Engineer: The target is the HMA domain of rat copper-transporting ATPase 2: RTAVLTITGIPRDSSVQPMEDMLSQMKGVQQIDISLAEGTGAVLYDPSVVSSDELRTAVEDMGFEVS

The starting antibody Fv, numbered sequentially along each chain (H: heavy, L: light), is: VH: EVQLVQSGAEVKKPGASVKVSCKASGYTSTLYIMHWVRQAPGQGLEWIGYIHPFGSYTTYARKFQGRVTMTADTSTSTVYMELSSLRSEDTAVYYCARGLRGFLQSFAYWGQGTLVTVSS VL: DVQVTQSPSSLSASVGDRVTITCRSSQSVRRSSGRNLLSWYLHKPGKAPQLLIYEASKRASGVPDRFSGSGSGTDFTLTISSLQPEDFATYYCQQTYRLPLTFGQGTKVEIK

Structure prediction before any mutation:
Amino acid sequence: RTAVLTITGIPRDSSVQPMEDMLSQMKGVQQIDISLAEGTGAVLYDPSVVSSDELRTAVEDMGFEVS
Amino acid sequence: EVQLVQSGAEVKKPGASVKVSCKASGYTSTLYIMHWVRQAPGQGLEWIGYIHPFGSYTTYARKFQGRVTMTADTSTSTVYMELSSLRSEDTAVYYCARGLRGFLQSFAYWGQGTLVTVSS
Amino acid sequence: DVQVTQSPSSLSASVGDRVTITCRSSQSVRRSSGRNLLSWYLHKPGKAPQLLIYEASKRASGVPDRFSGSGSGTDFTLTISSLQPEDFATYYCQQTYRLPLTFGQGTKVEIK
Repeated sequence: RTAVLTITGIPRDSSVQPMEDMLSQMKGVQQIDISLAEGTGAVLYDPSVVSSDELRTAVEDMGFEVS
Repeated sequence: EVQLVQSGAEVKKPGASVKVSCKASGYTSTLYIMHWVRQAPGQGLEWIGYIHPFGSYTTYARKFQGRVTMTADTSTSTVYMELSSLRSEDTAVYYCARGLRGFLQSFAYWGQGTLVTVSS
Repeated sequence: DVQVTQSPSSLSASVGDRVTITCRSSQSVRRSSGRNLLSWYLHKPGKAPQLLIYEASKRASGVPDRFSGSGSGTDFTLTISSLQPEDFATYYCQQTYRLPLTFGQGTKVEIK
């Protein structure tokens, strides 16, 4: 099963590597796609393994917004 | 029990480098960012940057870009901060710090601090 | 960058006093979830800083309930309801909303 969490408002000068690295370590995260050109990202995850609230909190703690 | 133990005090001359260690225990180090913060005498707290030990990814405050290098040895759960081209204004207590959660940057755990003195 | 500014820079108080320290950020530190990413620390010379409050109002483990935080968006307050002898220290707010992480300049609470 796959759900999507959308990240918005990513500044053009952001370093996204820490976010990708940390999210990739979370069990249930399947794929991470970041577009600095669009200022957006998507986190594909298995909702039976990790909750959207856990992912939202992690993303917000790193300094980004979730839509 | 989370513990962060830092290396001992250092005295350096201007132009030299210093490398401070922070050994972590009581948690899985690859799940947490390690931050470095300093306080110069009579000054407030200043964030230097952080390292994500998994993959050794780093982010530094602009003031320190080009002079600071952070590294990690995950086999020993130890992170290092090296500051080069030292000046007298780099005299400070240097702390490693970890957040409450792996991504949260509110520092619940601190090392004991390492005094670095830069004098001619 | 997000700047945080504390007021006052210092104050004098007696044991038992109610103490209020404010922190203002140059932009909102409130996430779309409603979380306010503002923390408060206590710092004494020769010791590591101690986290008191995170997410504006959440008390860290082991912190006495005389410490409370409030506020949202850009305006935040740390309140010590009845000052104790061990509370004479310098207090810092910190935003964790966006890198670079920034601390307020500090508020020194001194014995009167």

Analyst: All structures and binding effects here are computed, not measured.

Engineer: H:p.Leu31Asn replaces a CDR-H1 leucine with no stable target contact. Does the variant retain, exceed or fall short of the starting design's binding?

Analyst: It is predicted to exceed it and becomes the baseline. The asparagine makes no stable contact either, so contacts don't explain the gain.

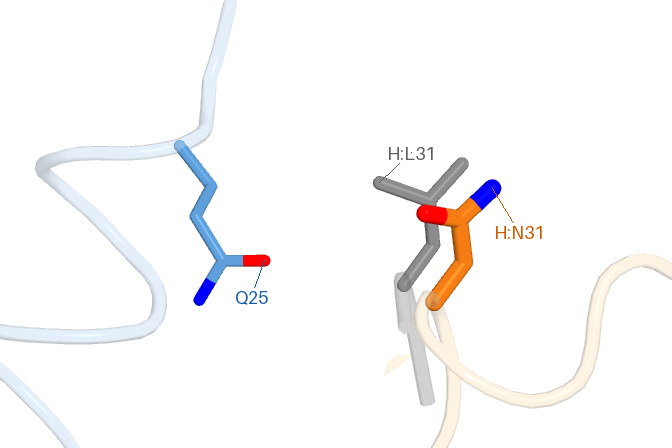
H:p.Leu31Asn beside target Gln25, with the old side chain gray, the new one orange and target residues blue. Each close-up shows one of several predicted models, with close polar atoms joined by dashes; the text follows the consensus of the predictions, so the two can differ.

Engineer: I only have budget for improved binding. Does H:p.Leu104Ile, in CDR-H3 against target Asp61, qualify?

Analyst: It doesn't; predicted binding is flat, so leucine stays. Isoleucine keeps that packing and adds a backbone hydrogen bond to Asp61, but contacts lost elsewhere may offset it.

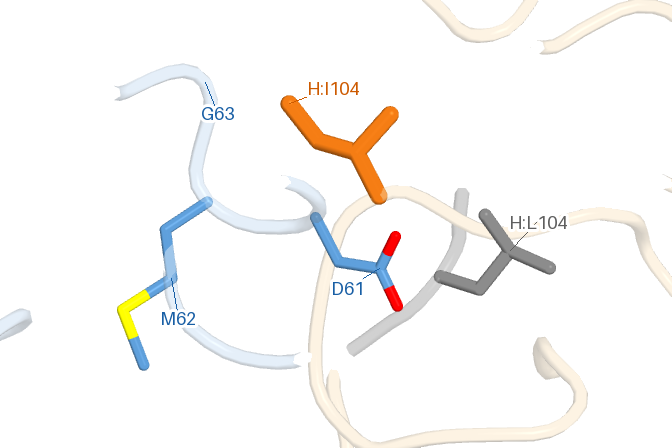
H:p.Leu104Ile with target Asp61, Met62 and Gly63.

Engineer: H:Gln105 grazes target Asp61 and Met62, while L:Ser32 hydrogen-bonds to target Arg56, Glu65 and Val66. Would H:p.Gln105His with L:p.Ser32Leu bind less well than the baseline?

Analyst: Yes, less well in the prediction, so both are dropped. Histidine bonds to the Asp61 backbone, and leucine contacts only Glu65. Losing the serine hydroxyl is a plausible cost, though neither substitution is isolated.

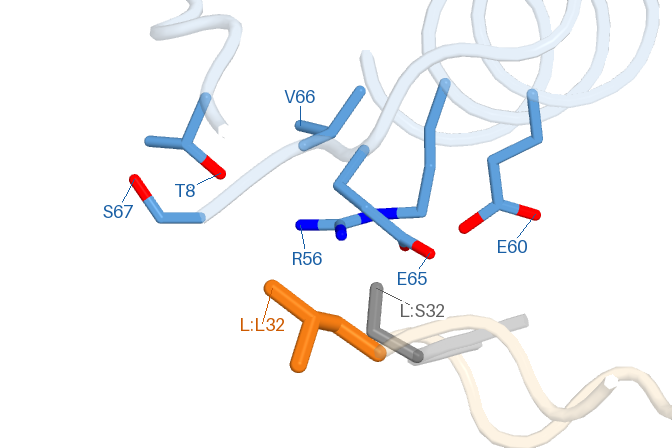
L:p.Ser32Leu with target Thr8, Arg56, Glu60, Glu65, Val66 and Ser67.

Engineer: H:Tyr50 just brushes target Pro18. Does H:p.Tyr50Leu retain, exceed or fall short of baseline binding?

Analyst: It is predicted to retain it, and tyrosine stays. Leucine has no lasting contact, suggesting that the ring's light touch contributes little.

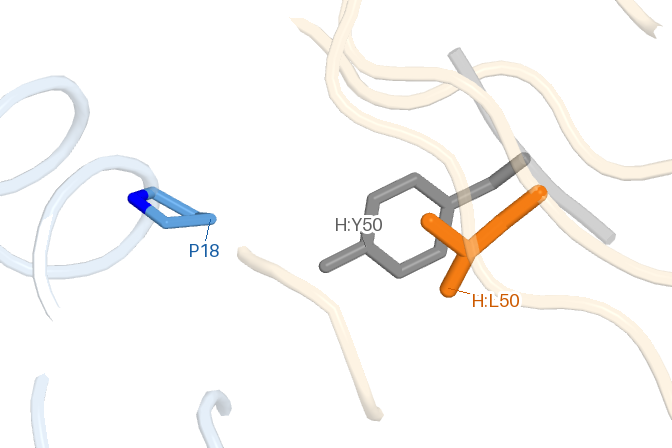
H:p.Tyr50Leu with target Pro18.

Engineer: H:Ile33 has no stable contact in this baseline, and H:Arg101 forms a salt bridge with target Asp61. Does H:p.Ile33Phe with H:p.Arg101Gly qualify for my budget?

Analyst: It doesn't; modelled binding is flat, and neither is kept. Phenylalanine reaches target Met22 while glycine gives up the salt bridge, so a gain and a loss may cancel.

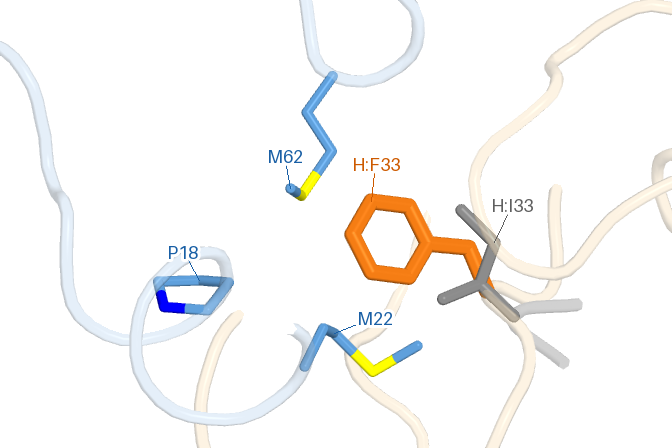
H:p.Ile33Phe with target Pro18, Met22 and Met62.

Engineer: H:Asn31 has no steady partner, and H:Leu104 rests against target Asp61. Would H:p.Asn31Val with H:p.Leu104Ser bind less well?

Analyst: No, it is predicted to bind better, and both enter the baseline. Valine makes no stable contact, and serine only skims Asp61. A small polar residue may suit that carboxylate better than a hydrophobic one, but the trial can't assign credit.

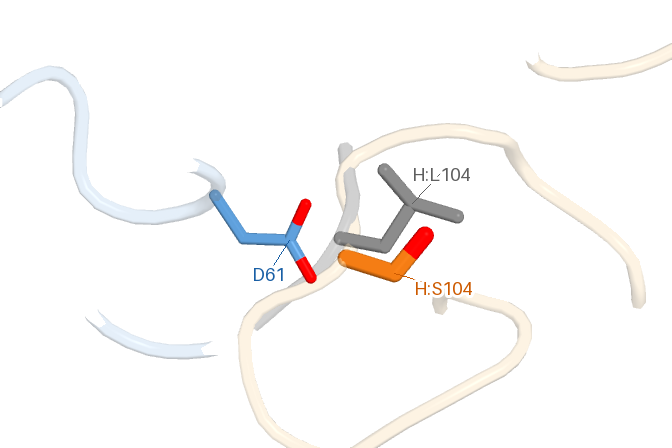
H:p.Leu104Ser with target Asp61.

Engineer: H:p.Val31Asn and L:p.Val29Leu replace residues without lasting target contacts. Determine whether the pair retains, exceeds or falls short of baseline binding.

Analyst: It exceeds it in the prediction, and both carry forward. Asparagine grazes target Gln25, while leucine finds no partner. Leucine might help shape CDR-L1, but the contacts explain little.

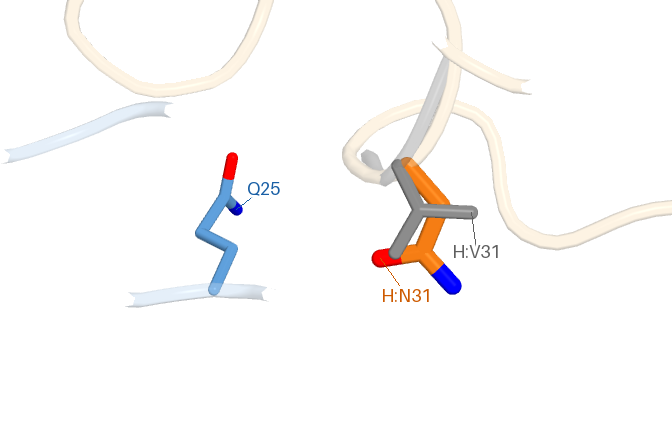
H:p.Val31Asn with target Gln25.

Engineer: H:Ile33 now lies against target Met22, H:Pro53 has no steady partner, and H:Gln105 bonds to target Asp61's backbone. Do H:p.Ile33Phe, H:p.Pro53Phe and H:p.Gln105Ala together qualify as an improvement?

Analyst: They qualify; predicted binding goes up, making this the baseline. H:Phe33 packs against Met22, while H:Phe53 and H:Ala105 make no stable contact. H:Asn31 now bonds to the Met22 backbone and meets target Gln25. The combination may seat the heavy chain better there.

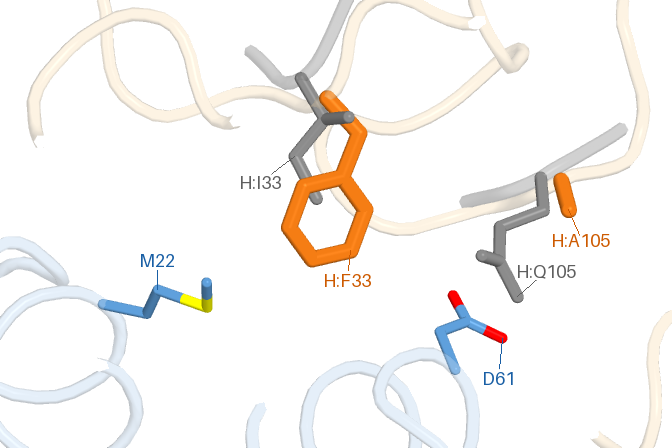
H:p.Ile33Phe and H:p.Gln105Ala with target Met22 and Asp61.

Engineer: H:His52 touches target Met22, and H:Phe103 covers target Met22, Ala58 and Met62. L:Ser33 touches target Arg56 and hydrogen-bonds to Glu60. Would H:p.His52Leu, H:p.Phe103Asp and L:p.Ser33Asn together bind less well?

Analyst: Yes, far less well by prediction, and none is kept. The complex can't be placed reliably, so new contacts are unknown. Putting a carboxylate on a hydrophobic patch near acidic residues is a likely problem, though it isn't tested alone.

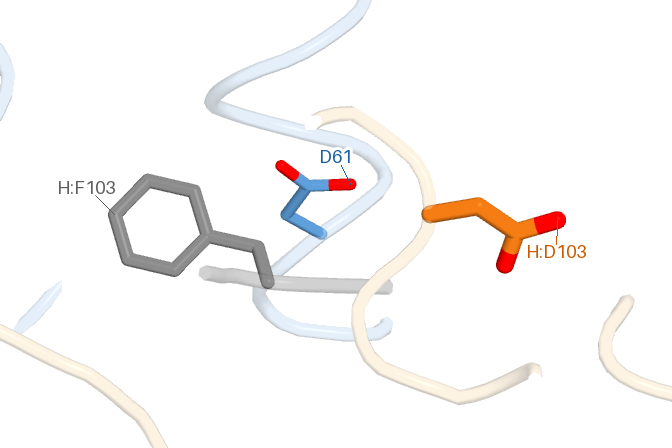
H:p.Phe103Asp with target Asp61, the old binder overlaid on the new pose.

Engineer: H:p.Ser29Asp and L:p.Thr96Ser change residues with no steady hold on the target. Is baseline binding retained, exceeded or reduced?

Analyst: Retained, as modelled, and the baseline stands. Neither new residue engages the target, which probably explains the tolerance.

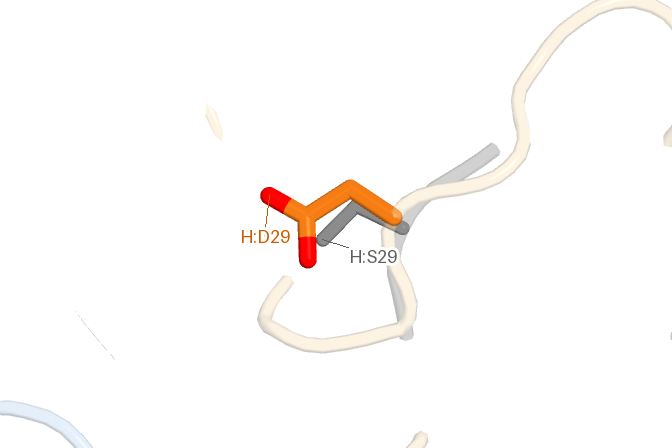
H:p.Ser29Asp, with no target residue near enough to draw.

Engineer: H:p.His52Met changes a CDR-H2 residue lying against target Met22. Does it earn a place in my budget?

Analyst: It doesn't; predicted binding goes down, so histidine stays. Methionine still touches Met22, but H:Asn31 loses its hydrogen bond and packing. The compact polar ring may position neighbouring loops better than a flexible chain.

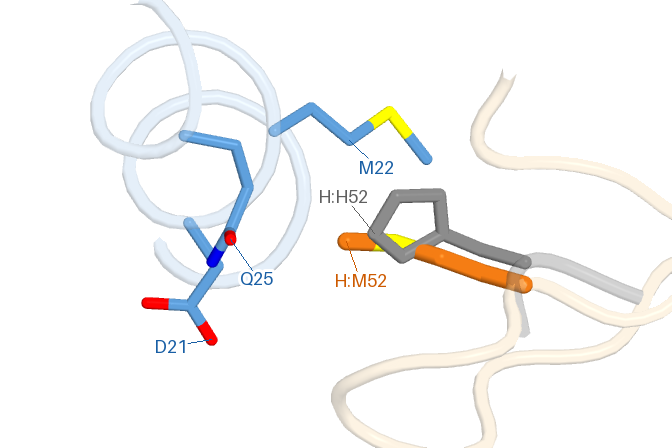
H:p.His52Met with target Asp21, Met22 and Gln25.

Engineer: H:Phe54 meets target Gln25, and H:Arg101 touches target Thr57 and pairs with Asp61. L:Arg31 bonds to target Glu60's backbone, lies along Gly63 and pairs with Glu65. Would H:p.Phe54Gly, H:p.Arg101Ser and L:p.Arg31Tyr together bind less well?

Analyst: Yes, predicted binding is far weaker, and the baseline stays. No trustworthy pose emerges. Removing both positive charges from an acidic face, along with an aromatic contact, probably costs too much.

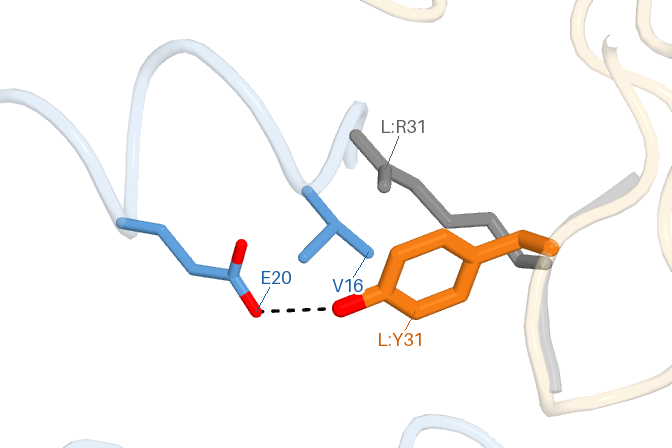
L:p.Arg31Tyr with target Val16 and Glu20, the old binder overlaid on the new pose.

Engineer: L:Ser32 hydrogen-bonds to target Glu60, Glu65 and Val66. L:Arg35 touches target Thr57 and forms salt bridges with Glu60 and Asp61. Does L:p.Ser32Tyr with L:p.Arg35His retain, exceed or fall short of baseline binding?

Analyst: It is predicted to fall short and is dropped. Tyrosine contacts only Glu65, and histidine scarcely reaches Glu60. Shorter and mostly neutral, histidine is probably a poor stand-in for arginine, though the serine's lost bonds may matter too.

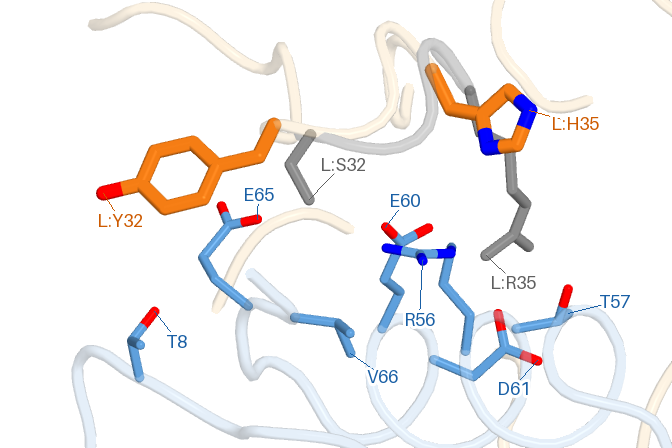
L:p.Ser32Tyr and L:p.Arg35His with target residues including Thr57, Glu60, Asp61, Glu65 and Val66.

Engineer: Consider H:p.Phe54Gly, L:p.Arg31Leu and L:p.Leu37Val. On the target, the phenylalanine meets Gln25, the arginine spans Glu60, Gly63 and Glu65, and the old leucine brushes Glu60. Does this qualify as an improvement?

Analyst: It doesn't; computed binding drops sharply, so none is kept. The pose is too uncertain to read contacts from. Leucine cannot replace arginine's salt bridge, which may compound the loss of the ring.

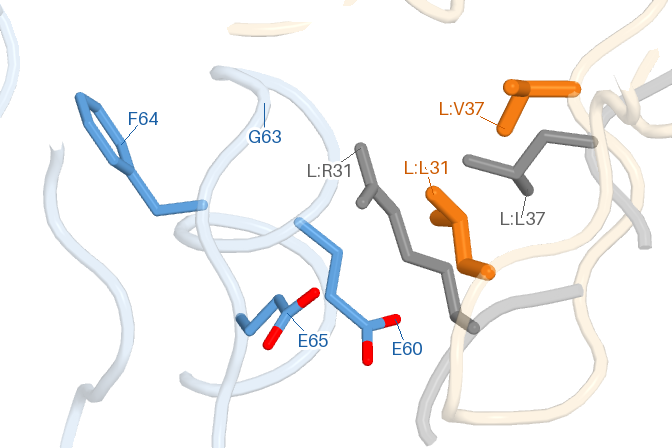
L:p.Arg31Leu and L:p.Leu37Val with target Glu60, Gly63, Phe64 and Glu65.

Engineer: H:p.His52Asn and H:p.Phe54Gly replace the rings against target Met22 and Gln25, respectively. Would that variant bind less well?

Analyst: Yes, less well as modelled, so both rings stay. Asparagine still touches Met22, but glycine hardly reaches Gln25, and H:Asn31 loses its contacts. The smaller residues probably support this side of the interface less well.

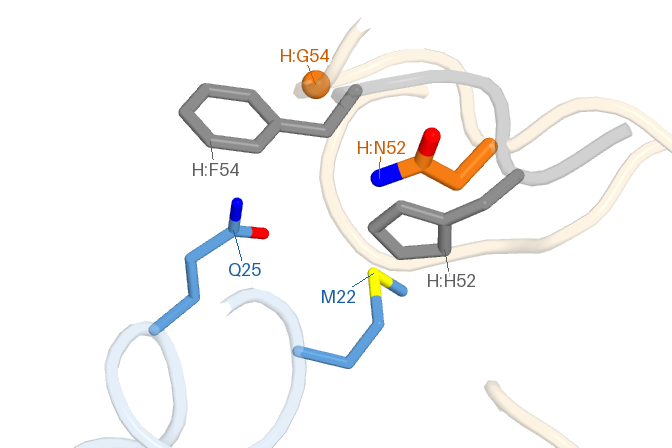
H:p.His52Asn and H:p.Phe54Gly with target Met22 and Gln25.

Engineer: H:Asn31 bonds to target Met22's backbone and rests against Gln25. Does H:p.Asn31Val alone retain, exceed or fall short of baseline binding?

Analyst: It falls short in the prediction, and asparagine stays. Valine has no stable contact, and its side chain cannot hydrogen-bond. The same substitution was part of an earlier improvement, but asparagine then had no bond to lose, so its value seems to depend on context.

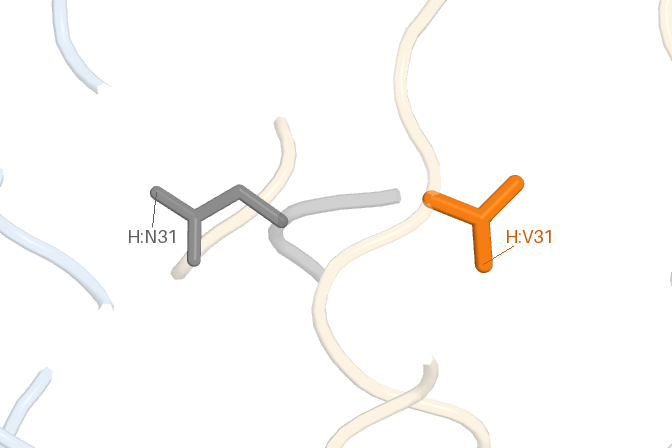
H:p.Asn31Val, the old binder overlaid on the new pose, with no target residue near enough to draw.

Engineer: H:Phe54 touches target Gln25, H:Ser104 skims target Asp61, and L:Arg31 holds target Glu60, Gly63 and Glu65. Do H:p.Phe54Gln, H:p.Ser104Arg and L:p.Arg31Lys together qualify for my budget?

Analyst: They don't; predicted binding falls steeply, and they are dropped. Glutamine hydrogen-bonds to Gln25. H:Arg104 pairs with Asp61, but H:Arg101 loses that salt bridge. Lysine keeps the Glu65 bridge, while its hydrogen bond moves from the backbone of Glu60 to that of target Phe64. The new bonds seem largely to replace old ones, which doesn't fully explain so large a drop.

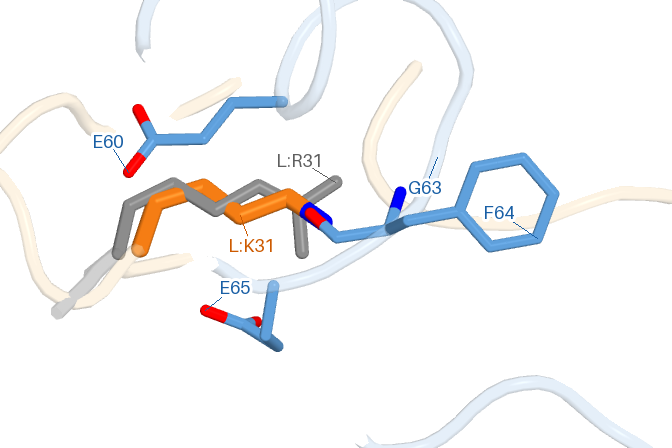
L:p.Arg31Lys with target Glu60, Gly63, Phe64 and Glu65.

Engineer: H:Phe33 touches target Met22. H:Tyr57 lies against target Pro18, Asp21 and Met22, hydrogen-bonding to Asp21. Would H:p.Phe33Ile with H:p.Tyr57Met bind less well?

Analyst: No, about as well by prediction, so the baseline is unchanged. Isoleucine keeps the Met22 contact, and methionine covers target Gln17, Pro18 and Asp21. H:His52 gains a hydrogen bond to Asp21, perhaps compensating for the tyrosine's.

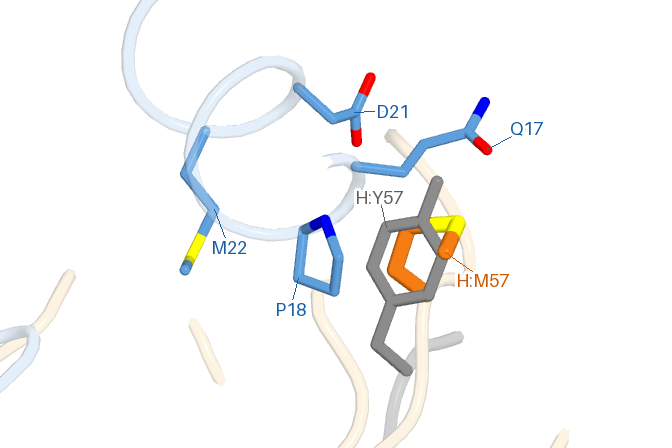
H:p.Tyr57Met with target Gln17, Pro18, Asp21 and Met22.

Engineer: Which design is best overall?

Analyst: The baseline from the eighth trial, carrying H:p.Leu31Asn, H:p.Ile33Phe, H:p.Pro53Phe, H:p.Leu104Ser, H:p.Gln105Ala and L:p.Val29Leu. It is predicted to bind far better than the start, with moderate confidence in the interface. Its sequence is: VH: EVQLVQSGAEVKKPGASVKVSCKASGYTSTNYFMHWVRQAPGQGLEWIGYIHFFGSYTTYARKFQGRVTMTADTSTSTVYMELSSLRSEDTAVYYCARGLRGFSASFAYWGQGTLVTVSS VL: DVQVTQSPSSLSASVGDRVTITCRSSQSLRRSSGRNLLSWYLHKPGKAPQLLIYEASKRASGVPDRFSGSGSGTDFTLTISSLQPEDFATYYCQQTYRLPLTFGQGTKVEIK

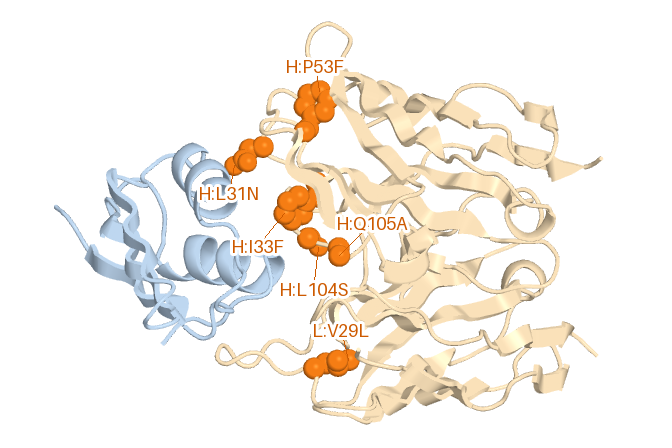
The final complex, with the target pale blue, the binder pale orange and side chains that differ from the start as orange spheres.

Engineer: What does this target want from a binder?

Analyst: Against the target's acidic Glu60, Asp61 and Glu65, the predictions favor long cationic side chains at L:Arg31, L:Arg35 and, less clearly, H:Arg101, with small hydrogen-bonding residues at L:Ser32 and L:Ser33. Around target Met22, Gln25 and Met62, they favor rings at H:His52, H:Phe54 and H:Phe103, plus an amide at H:Asn31. Single substitutions support H:Asn31 and H:His52; the rest is inferred from contacts and combined changes.

H:Phe33 and H:Tyr57 tolerate a joint swap to other hydrophobic residues, and small H:Ser104 and H:Ala105 accompany gains. The predictions argue against stripping the CDR-L1 arginines, enlarging its contact serines, putting charge on the methionine patch or crowding another arginine onto target Asp61.